A nanobody against the UPF0215 protein NTE_01410

The starting design is a nanobody (VHH) modelled with all three of its binding loops, CDR1 to CDR3, against the UPF0215 protein NTE_01410 from TACK group archaea.

Target sequence: MRVFAIAESFRKAAKSSVLAGVVMRRDLVIDGMAFGRATVGGDDATGAIVSMYASLGRDDVNCILLDGLVISMYNIIDGEQVMQGTGLPVIAITFEDSKGLEGAIRHHFQQGWEEKVEKYRRLGVRERVTLKTGKALYTRCWGITQKRATAVLNAFTLQGALPEPIKVAKISARSALSL

Starting nanobody sequence: EVQLVESGGGLVQAGGSLRLFCAASGFDIKNHVMAWLRQAPGKRREWVADIYNPNFSKYADSVKDRFTISRDNAKNTVSLQMNSLKPEDTAIYFCARKGDVIVINRGQLKVDRDYWGQGTQVTVSS

This is the structural model for those sequences.
Amino acid sequence: MRVFAIAESFRKAAKSSVLAGVVMRRDLVIDGMAFGRATVGGDDATGAIVSMYASLGRDDVNCILLDGLVISMYNIIDGEQVMQGTGLPVIAITFEDSKGLEGAIRHHFQQGWEEKVEKYRRLGVRERVTLKTGKALYTRCWGITQKRATAVLNAFTLQGALPEPIKVAKISARSALSL
Amino acid sequence: EVQLVESGGGLVQAGGSLRLFCAASGFDIKNHVMAWLRQAPGKRREWVADIYNPNFSKYADSVKDRFTISRDNAKNTVSLQMNSLKPEDTAIYFCARKGDVIVINRGQLKVDRDYWGQGTQVTVSS
Repeated sequence: MRVFAIAESFRKAAKSSVLAGVVMRRDLVIDGMAFGRATVGGDDATGAIVSMYASLGRDDVNCILLDGLVISMYNIIDGEQVMQGTGLPVIAITFEDSKGLEGAIRHHFQQGWEEKVEKYRRLGVRERVTLKTGKALYTRCWGITQKRATAVLNAFTLQGALPEPIKVAKISARSALSL
Repeated sequence: EVQLVESGGGLVQAGGSLRLFCAASGFDIKNHVMAWLRQAPGKRREWVADIYNPNFSKYADSVKDRFTISRDNAKNTVSLQMNSLKPEDTAIYFCARKGDVIVINRGQLKVDRDYWGQGTQVTVSS
């Protein structure tokens, strides 16, 4: 089993963000990476993730793991479209429940906020999961059951609630931003 | 050397149909999201359609239900079937490879860039 985990980093004033992706085996060995870009405040994150996966040219990845779904100042990742574009199940995680971002989206954008709010609402509700480590996180899934998604998260989490491939992806994205 | 060569453009009457072709060389299209863009005179280049795999595509609202993007991975080609053409569809149409992506697979580095072809002119007369 291999996962492709994506995380993002950006500076608010920049026009683009860095996406970092990590291919990790169940034994926690890294055997692939990809780096891409998304537009800060844009709508291209879904396509960017699909392009990163396609560019890998791999047929041995079993699951996409996402570090959140709202990145780069309201660039919304459509989990269903990631599933459709990659042909893989998708698990998105966050570490806290949210009271909703509809107001923030409406405030941030002068126009086009209605479409963004609709994209946000289509992401659905989070489900709280307690991992083997005793720590909790929140998930949304496409093409995979909650039970199987929890098994994947447990397999890739050594401690706390932060899966190892997400940890590496976050570090990689942050580091690439400074180069 | 990466190349994208568009063909099949021309003059067509409103309500007519046209099929554009894109031949790719220097890379395998199967590993990429492929797209069509267009640029009308005096306007910015706009997105028309993406194709992610043979069974998943997305379209701009202005062309949805009239245009169909398809790919042939074996022949390394992308096509755009354009039906019910309108004068507003008049533009230079560009085939594109999407991805500004750096990949490292088992220590092997690959750099994929966005590329556009030279384009093919489509003119729809009223």

CDR3 runs alongside a target strand, with binder Ile102, Ile104 and Arg106 forming backbone hydrogen bonds to target Phe35, Met33 and Asp31. All three loops meet the target helix carrying Val50, Ser51 and Ser55, and CDR2 also reaches another helix at target Gln81 to Gly85.

Residues are numbered sequentially along each chain, not by an antibody scheme. Every mutation is made in the binder, on the working design, meaning the best so far. All structures and effects here are computed predictions, not measurements.

1. What happens when Asn105 to Gln and Lys110 to Arg are made together in CDR3? Prediction: The pair is predicted to stabilize the complex, and both mutations enter the working design. Gln105 keeps the hydrogen bonds to target Arg58 and the Leu56 backbone without resting against Arg58, while Arg110 still bonds to the target Ser55 backbone. Binder Arg106 loses its backbone bond and packing with target Asp31 but leaves the like-charged target Arg2. Reduced repulsion may help, though neither mutation can be credited alone.

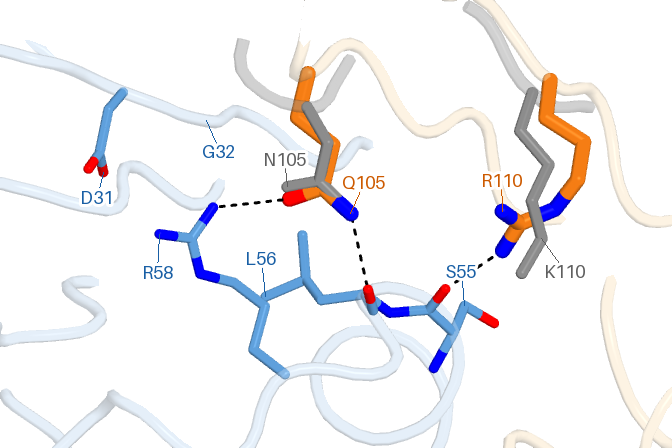
Asn105 to Gln and Lys110 to Arg, with old side chains gray, new ones orange, and target Asp31, Ser55, Leu56 and Arg58 blue. In every panel, a dashed line is a polar contact in that particular model; the text follows the consensus of the predictions, so the two can differ.

2. How do Phe56 to Arg and Lys58 to Thr, both in CDR2, fare? Prediction: They are expected to destabilize the complex greatly. Phe56 lies against target Gln81, Gln84 and Gly85, and Lys58 hydrogen-bonds to Gln81. Neither replacement holds a lasting contact, and the binder moves, possibly because CDR2 loses its footing on this helix.

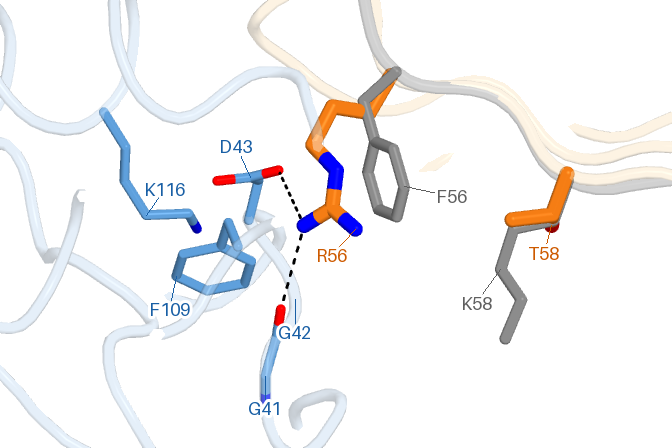
Phe56 to Arg and Lys58 to Thr, with the old binder overlaid on the new pose near target Asp43, Phe109 and Lys116.

3. What follows from Lys98 to Gln with Gln105 to Tyr in CDR3? Prediction: Strong destabilization is predicted. Lys98 has no consistent target partner, whereas Gln105 bonds to target Leu56 and Arg58. The mutated binder cannot be placed reliably, so its contacts are unknown and the two effects cannot be separated.

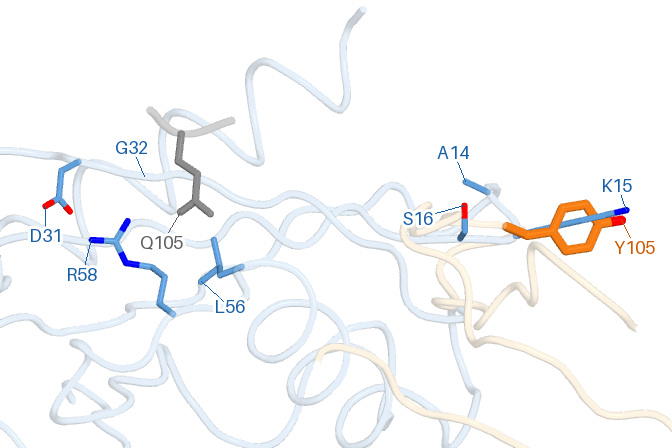
Gln105 to Tyr, overlaid on the earlier pose near target Asp31, Leu56 and Arg58.

4. What does Ile29 to Leu in CDR1 do? Prediction: Computed stability is essentially unchanged, and Ile29 stays. Neither side chain engages the target persistently, which probably explains why exchanging these similar hydrophobic residues matters little.

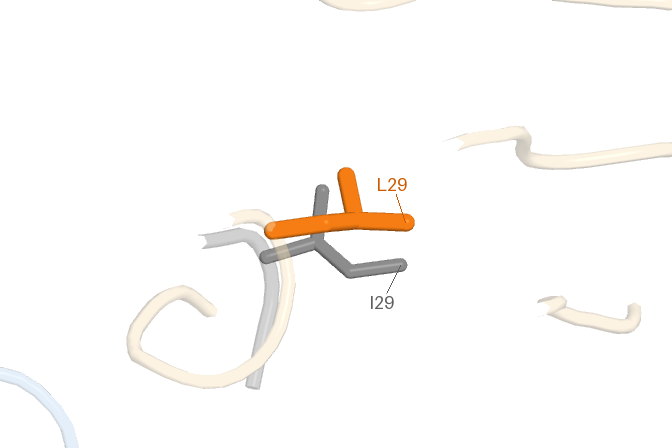
Ile29 to Leu, with no target residue near enough to draw.

5. What is the effect of Val33 to Asn in CDR1 with Phe56 to Lys in CDR2? Prediction: This design is predicted to destabilize the complex. Position 33 trades packing against target Ser51 for a hydrogen bond to target Thr39, and Lys56 keeps none of the ring's contacts. The binder repositions, and its Tyr52 leaves target Val50. Polar side chains may suit these packing sites poorly, but either mutation could be responsible.

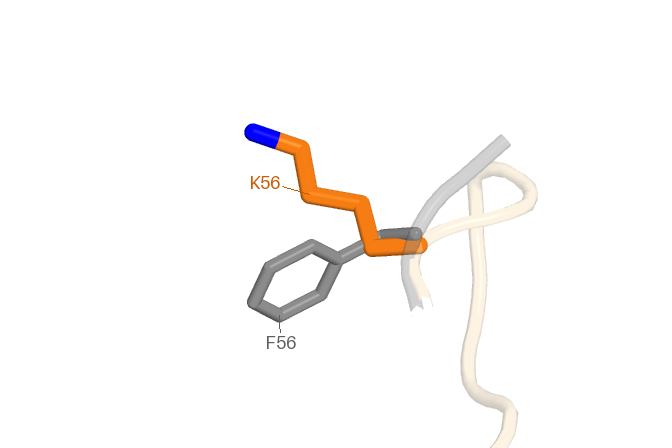
Phe56 to Lys, with the old binder overlaid on the new pose and no target residue within drawing range.

6. How does the complex respond to Gln105 to Arg in CDR3? Prediction: The mutation is predicted to destabilize it severely. Glutamine bonds to the target Leu56 backbone and Arg58, but with arginine no dependable binding arrangement emerges. A longer, positive side chain beside target Arg58 plausibly brings crowding and repulsion.

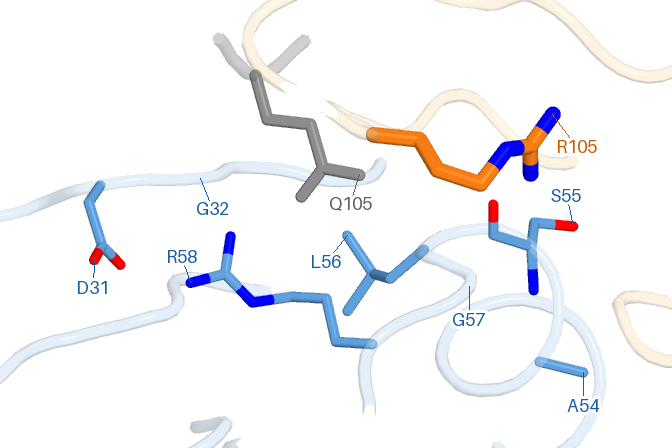
Gln105 to Arg, overlaid on the earlier pose near target Asp31, Leu56 and Arg58.

7. What comes of Asp112 to Asn in CDR3? Prediction: It is predicted to stabilize the complex and joins the working design. The amide preserves the hydrogen bond to target Ser55, and binder Lys58 gains packing against target Gln81. Bonding to serine needs no charge, and a neutral group may cost less to withdraw from water.

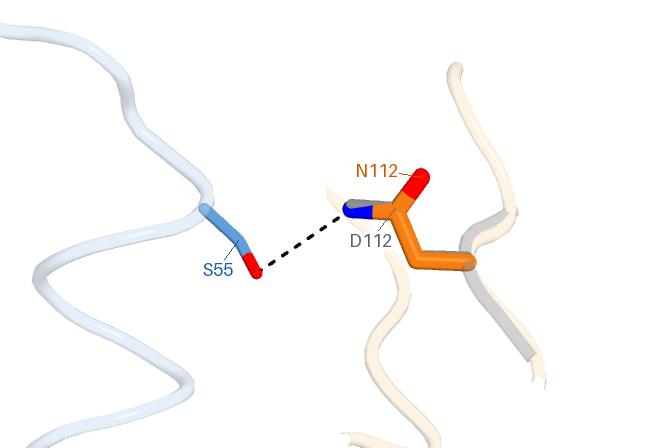
Asp112 to Asn beside target Ser55.

8. How does Val101 to Ile in CDR3 compare? Prediction: The modelled complex is destabilized. Valine nestles against target Ser51, Met52 and Ser55, whereas isoleucine loses Ser55. A salt bridge gained between binder Asp100 and target Arg37 does not compensate, suggesting that the larger side chain fits this helix less well.

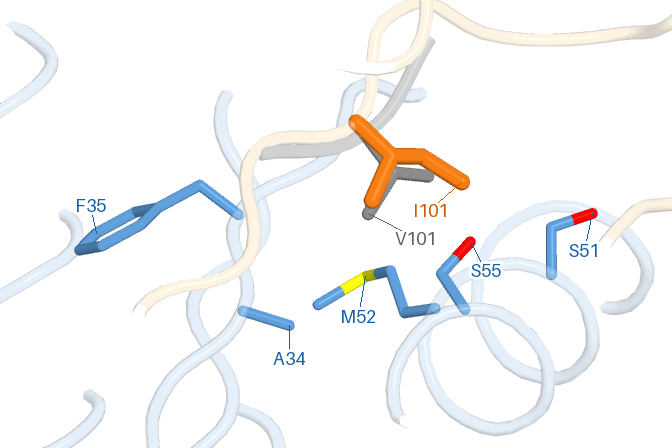
Val101 to Ile among target Phe35, Ser51, Met52 and Ser55.

9. What does Phe56 to Asn in CDR2 do? Prediction: Expect it to destabilize the complex sharply. Asn56 hydrogen-bonds to target Gln81 but gives up the ring's packing on that helix. Binder Lys58 also lets go of Gln81, although binder Val33 gains contact with target Gly47. A hydrogen bond seems a poor substitute for a broad aromatic face.

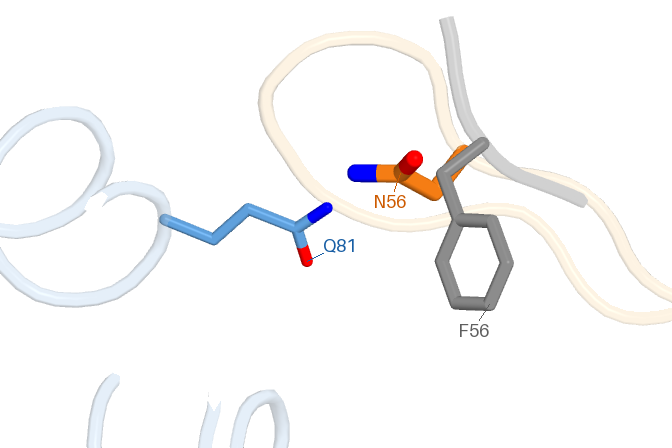
Phe56 to Asn near target Gln81, with the old binder overlaid on the new pose.

10. What if Gly99 to Leu accompanies Arg106 to Ala in CDR3? Prediction: Together they are predicted to destabilize the complex greatly. Beforehand, Gly99 only grazes target Ser51, and Arg106 sits near the like-charged target Arg58. Afterwards the binder has no trustworthy placement. These contacts do not explain the loss or assign it to either mutation.

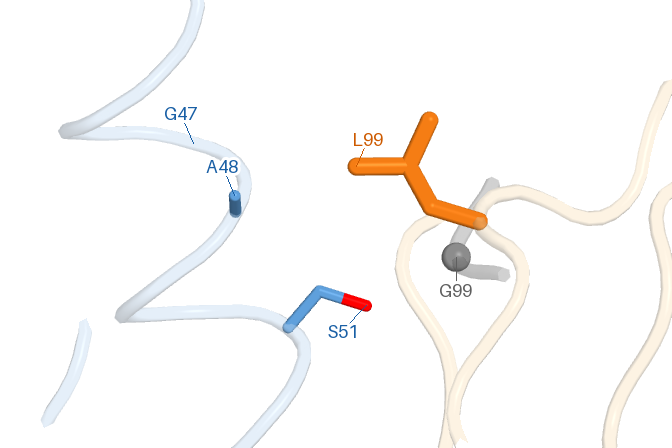
Gly99 to Leu near target Gly47, Ala48 and Ser51.

11. How does Asn31 to Asp in CDR1 turn out? Prediction: Destabilization is the computed result. The backbone hydrogen bond with target Ser55 survives, while binder Lys58 loses its packing against target Gln81. The added charge may be unwelcome near the helix end, but the local contacts give no clear reason.

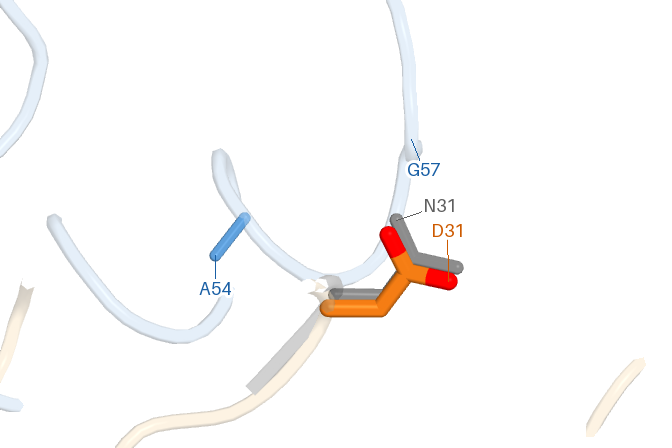
Asn31 to Asp near target Ala54 and Gly57.

12. What is the result of Val33 to Leu in CDR1? Prediction: Leucine is predicted to destabilize the complex markedly. Valine sits snugly on target Val50 and Ser51, while leucine merely brushes Gly47 and Ser51. Packing also lapses between binder Phe56 and target Gln84, and between binder Lys58 and target Gln81. Valine's compact shape appears to matter beyond its hydrophobicity.

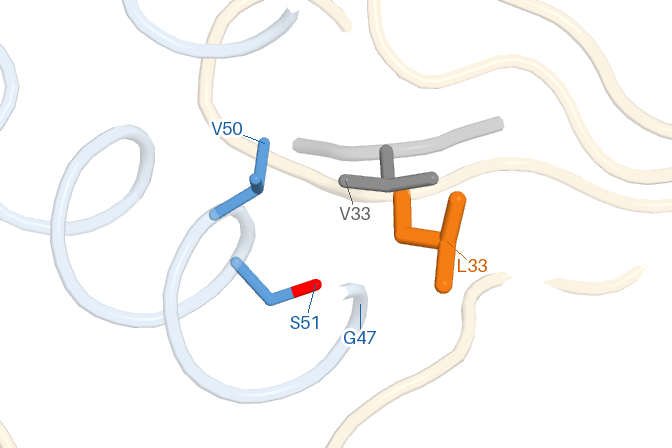
Val33 to Leu beside target Gly47, Val50 and Ser51.

13. What happens with Phe56 to Asp in CDR2? Prediction: The modelled complex is strongly destabilized. Aspartate finds no lasting partner and the binder shifts, with its Asn53 losing the bond to the target Gln84 backbone and its Lys58 leaving target Gln81. A small, charged group presumably cannot cover the helix surface as the ring does.

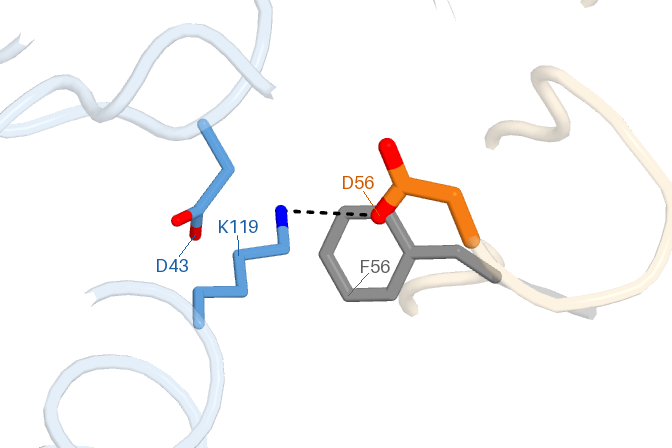
Phe56 to Asp, with the old binder overlaid on the new pose near target Asp43 and Lys119.

14. How does Gly99 to His in CDR3 fare? Prediction: Histidine is predicted to stabilize the complex and is carried forward. Where glycine hardly reaches target Ser51, the ring lies against target Gly47, Ala48 and Ser51 and hydrogen-bonds to the Gly47 backbone. These small residues seem to leave room for a polar ring, whose contacts apparently outweigh the lost bond from binder Asn112 to target Ser55.

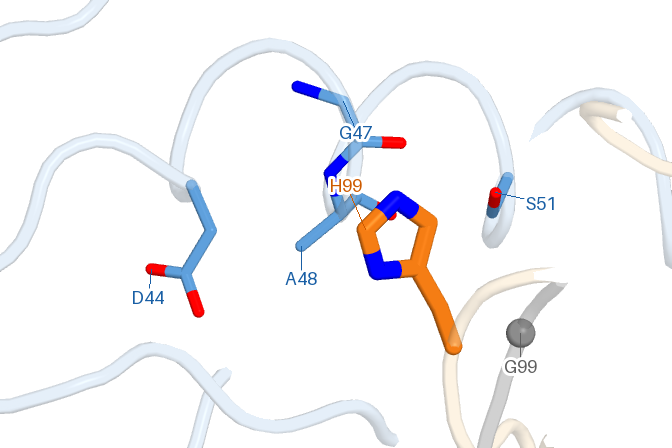
Gly99 to His near target Asp44, Gly47, Ala48 and Ser51.

15. What follows from Lys58 to Val in CDR2? Prediction: Stabilization is predicted, so valine enters the working design. Lysine both bonds to and leans on target Gln81, whereas valine only skims it, and binder Phe56 loses contact with target Gly85. The contacts do not account for the gain.

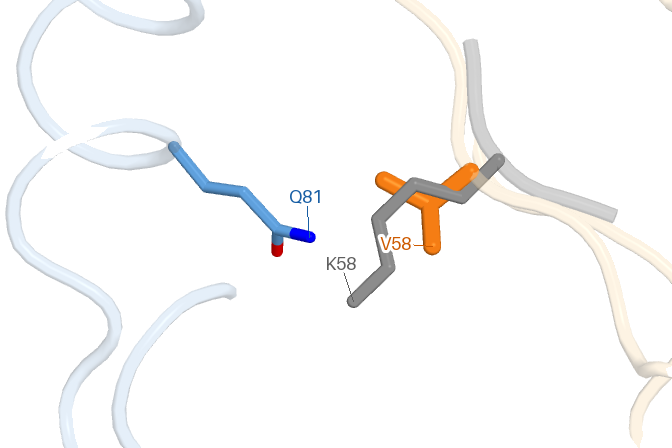
Lys58 to Val beside target Gln81.

16. What does Val101 to Tyr in CDR3 do? Prediction: It is predicted to destabilize the complex heavily. Tyrosine keeps target Ser55 but loses Ser51 and Met52. Binder His99 loses its bond to target Gly47, and binder Val103 and Ile104 stop packing against target Leu56 and Phe35, respectively. The bulky ring probably pushes CDR3 out of its close fit.

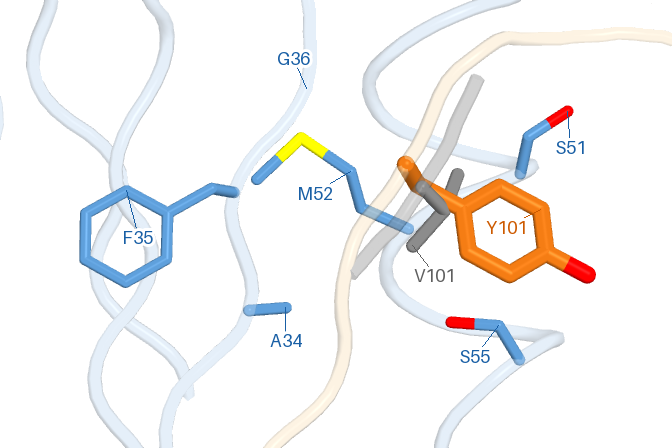
Val101 to Tyr among target Phe35, Ser51, Met52 and Ser55.

The best overall is design 15, which combines Lys58 to Val, Gly99 to His, Asn105 to Gln, Lys110 to Arg and Asp112 to Asn. Its complex is predicted to be far more stable than the starting one, and its interface is modelled with confidence.

Final nanobody sequence: EVQLVESGGGLVQAGGSLRLFCAASGFDIKNHVMAWLRQAPGKRREWVADIYNPNFSVYADSVKDRFTISRDNAKNTVSLQMNSLKPEDTAIYFCARKHDVIVIQRGQLRVNRDYWGQGTQVTVSS

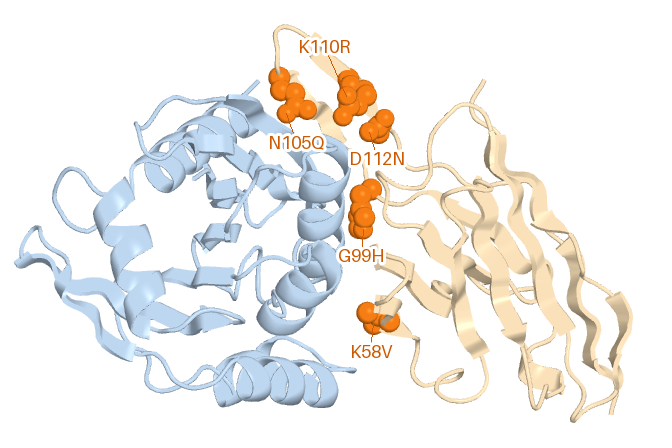
The whole final complex, with the target pale blue, the binder pale orange and side chains that differ from the start as orange spheres.

What does this target want from a binder? The predictions favor a CDR3 that pairs with the target strand through the backbones of binder Ile102 and Ile104, together with side chains shaped to the neighboring helices. Around target Gly47 to Leu56, that means compact valines at binder positions 33 and 101, supported by Tyr52 and Val103, and a histidine at 99 that both packs and hydrogen-bonds. Against target Gln81 and Gln84, it means the aromatic ring of binder Phe56, with valine preferred to lysine at 58. The predictions also favor neutral Asn112 in the binder and, as a pair, Gln105 and Arg110 bonding to the target backbone at the helix end.

They disfavor polar or charged replacements for binder Phe56, larger side chains at 33 or 101, aspartate at 31, and arginine at 105, next to the target's own Arg58.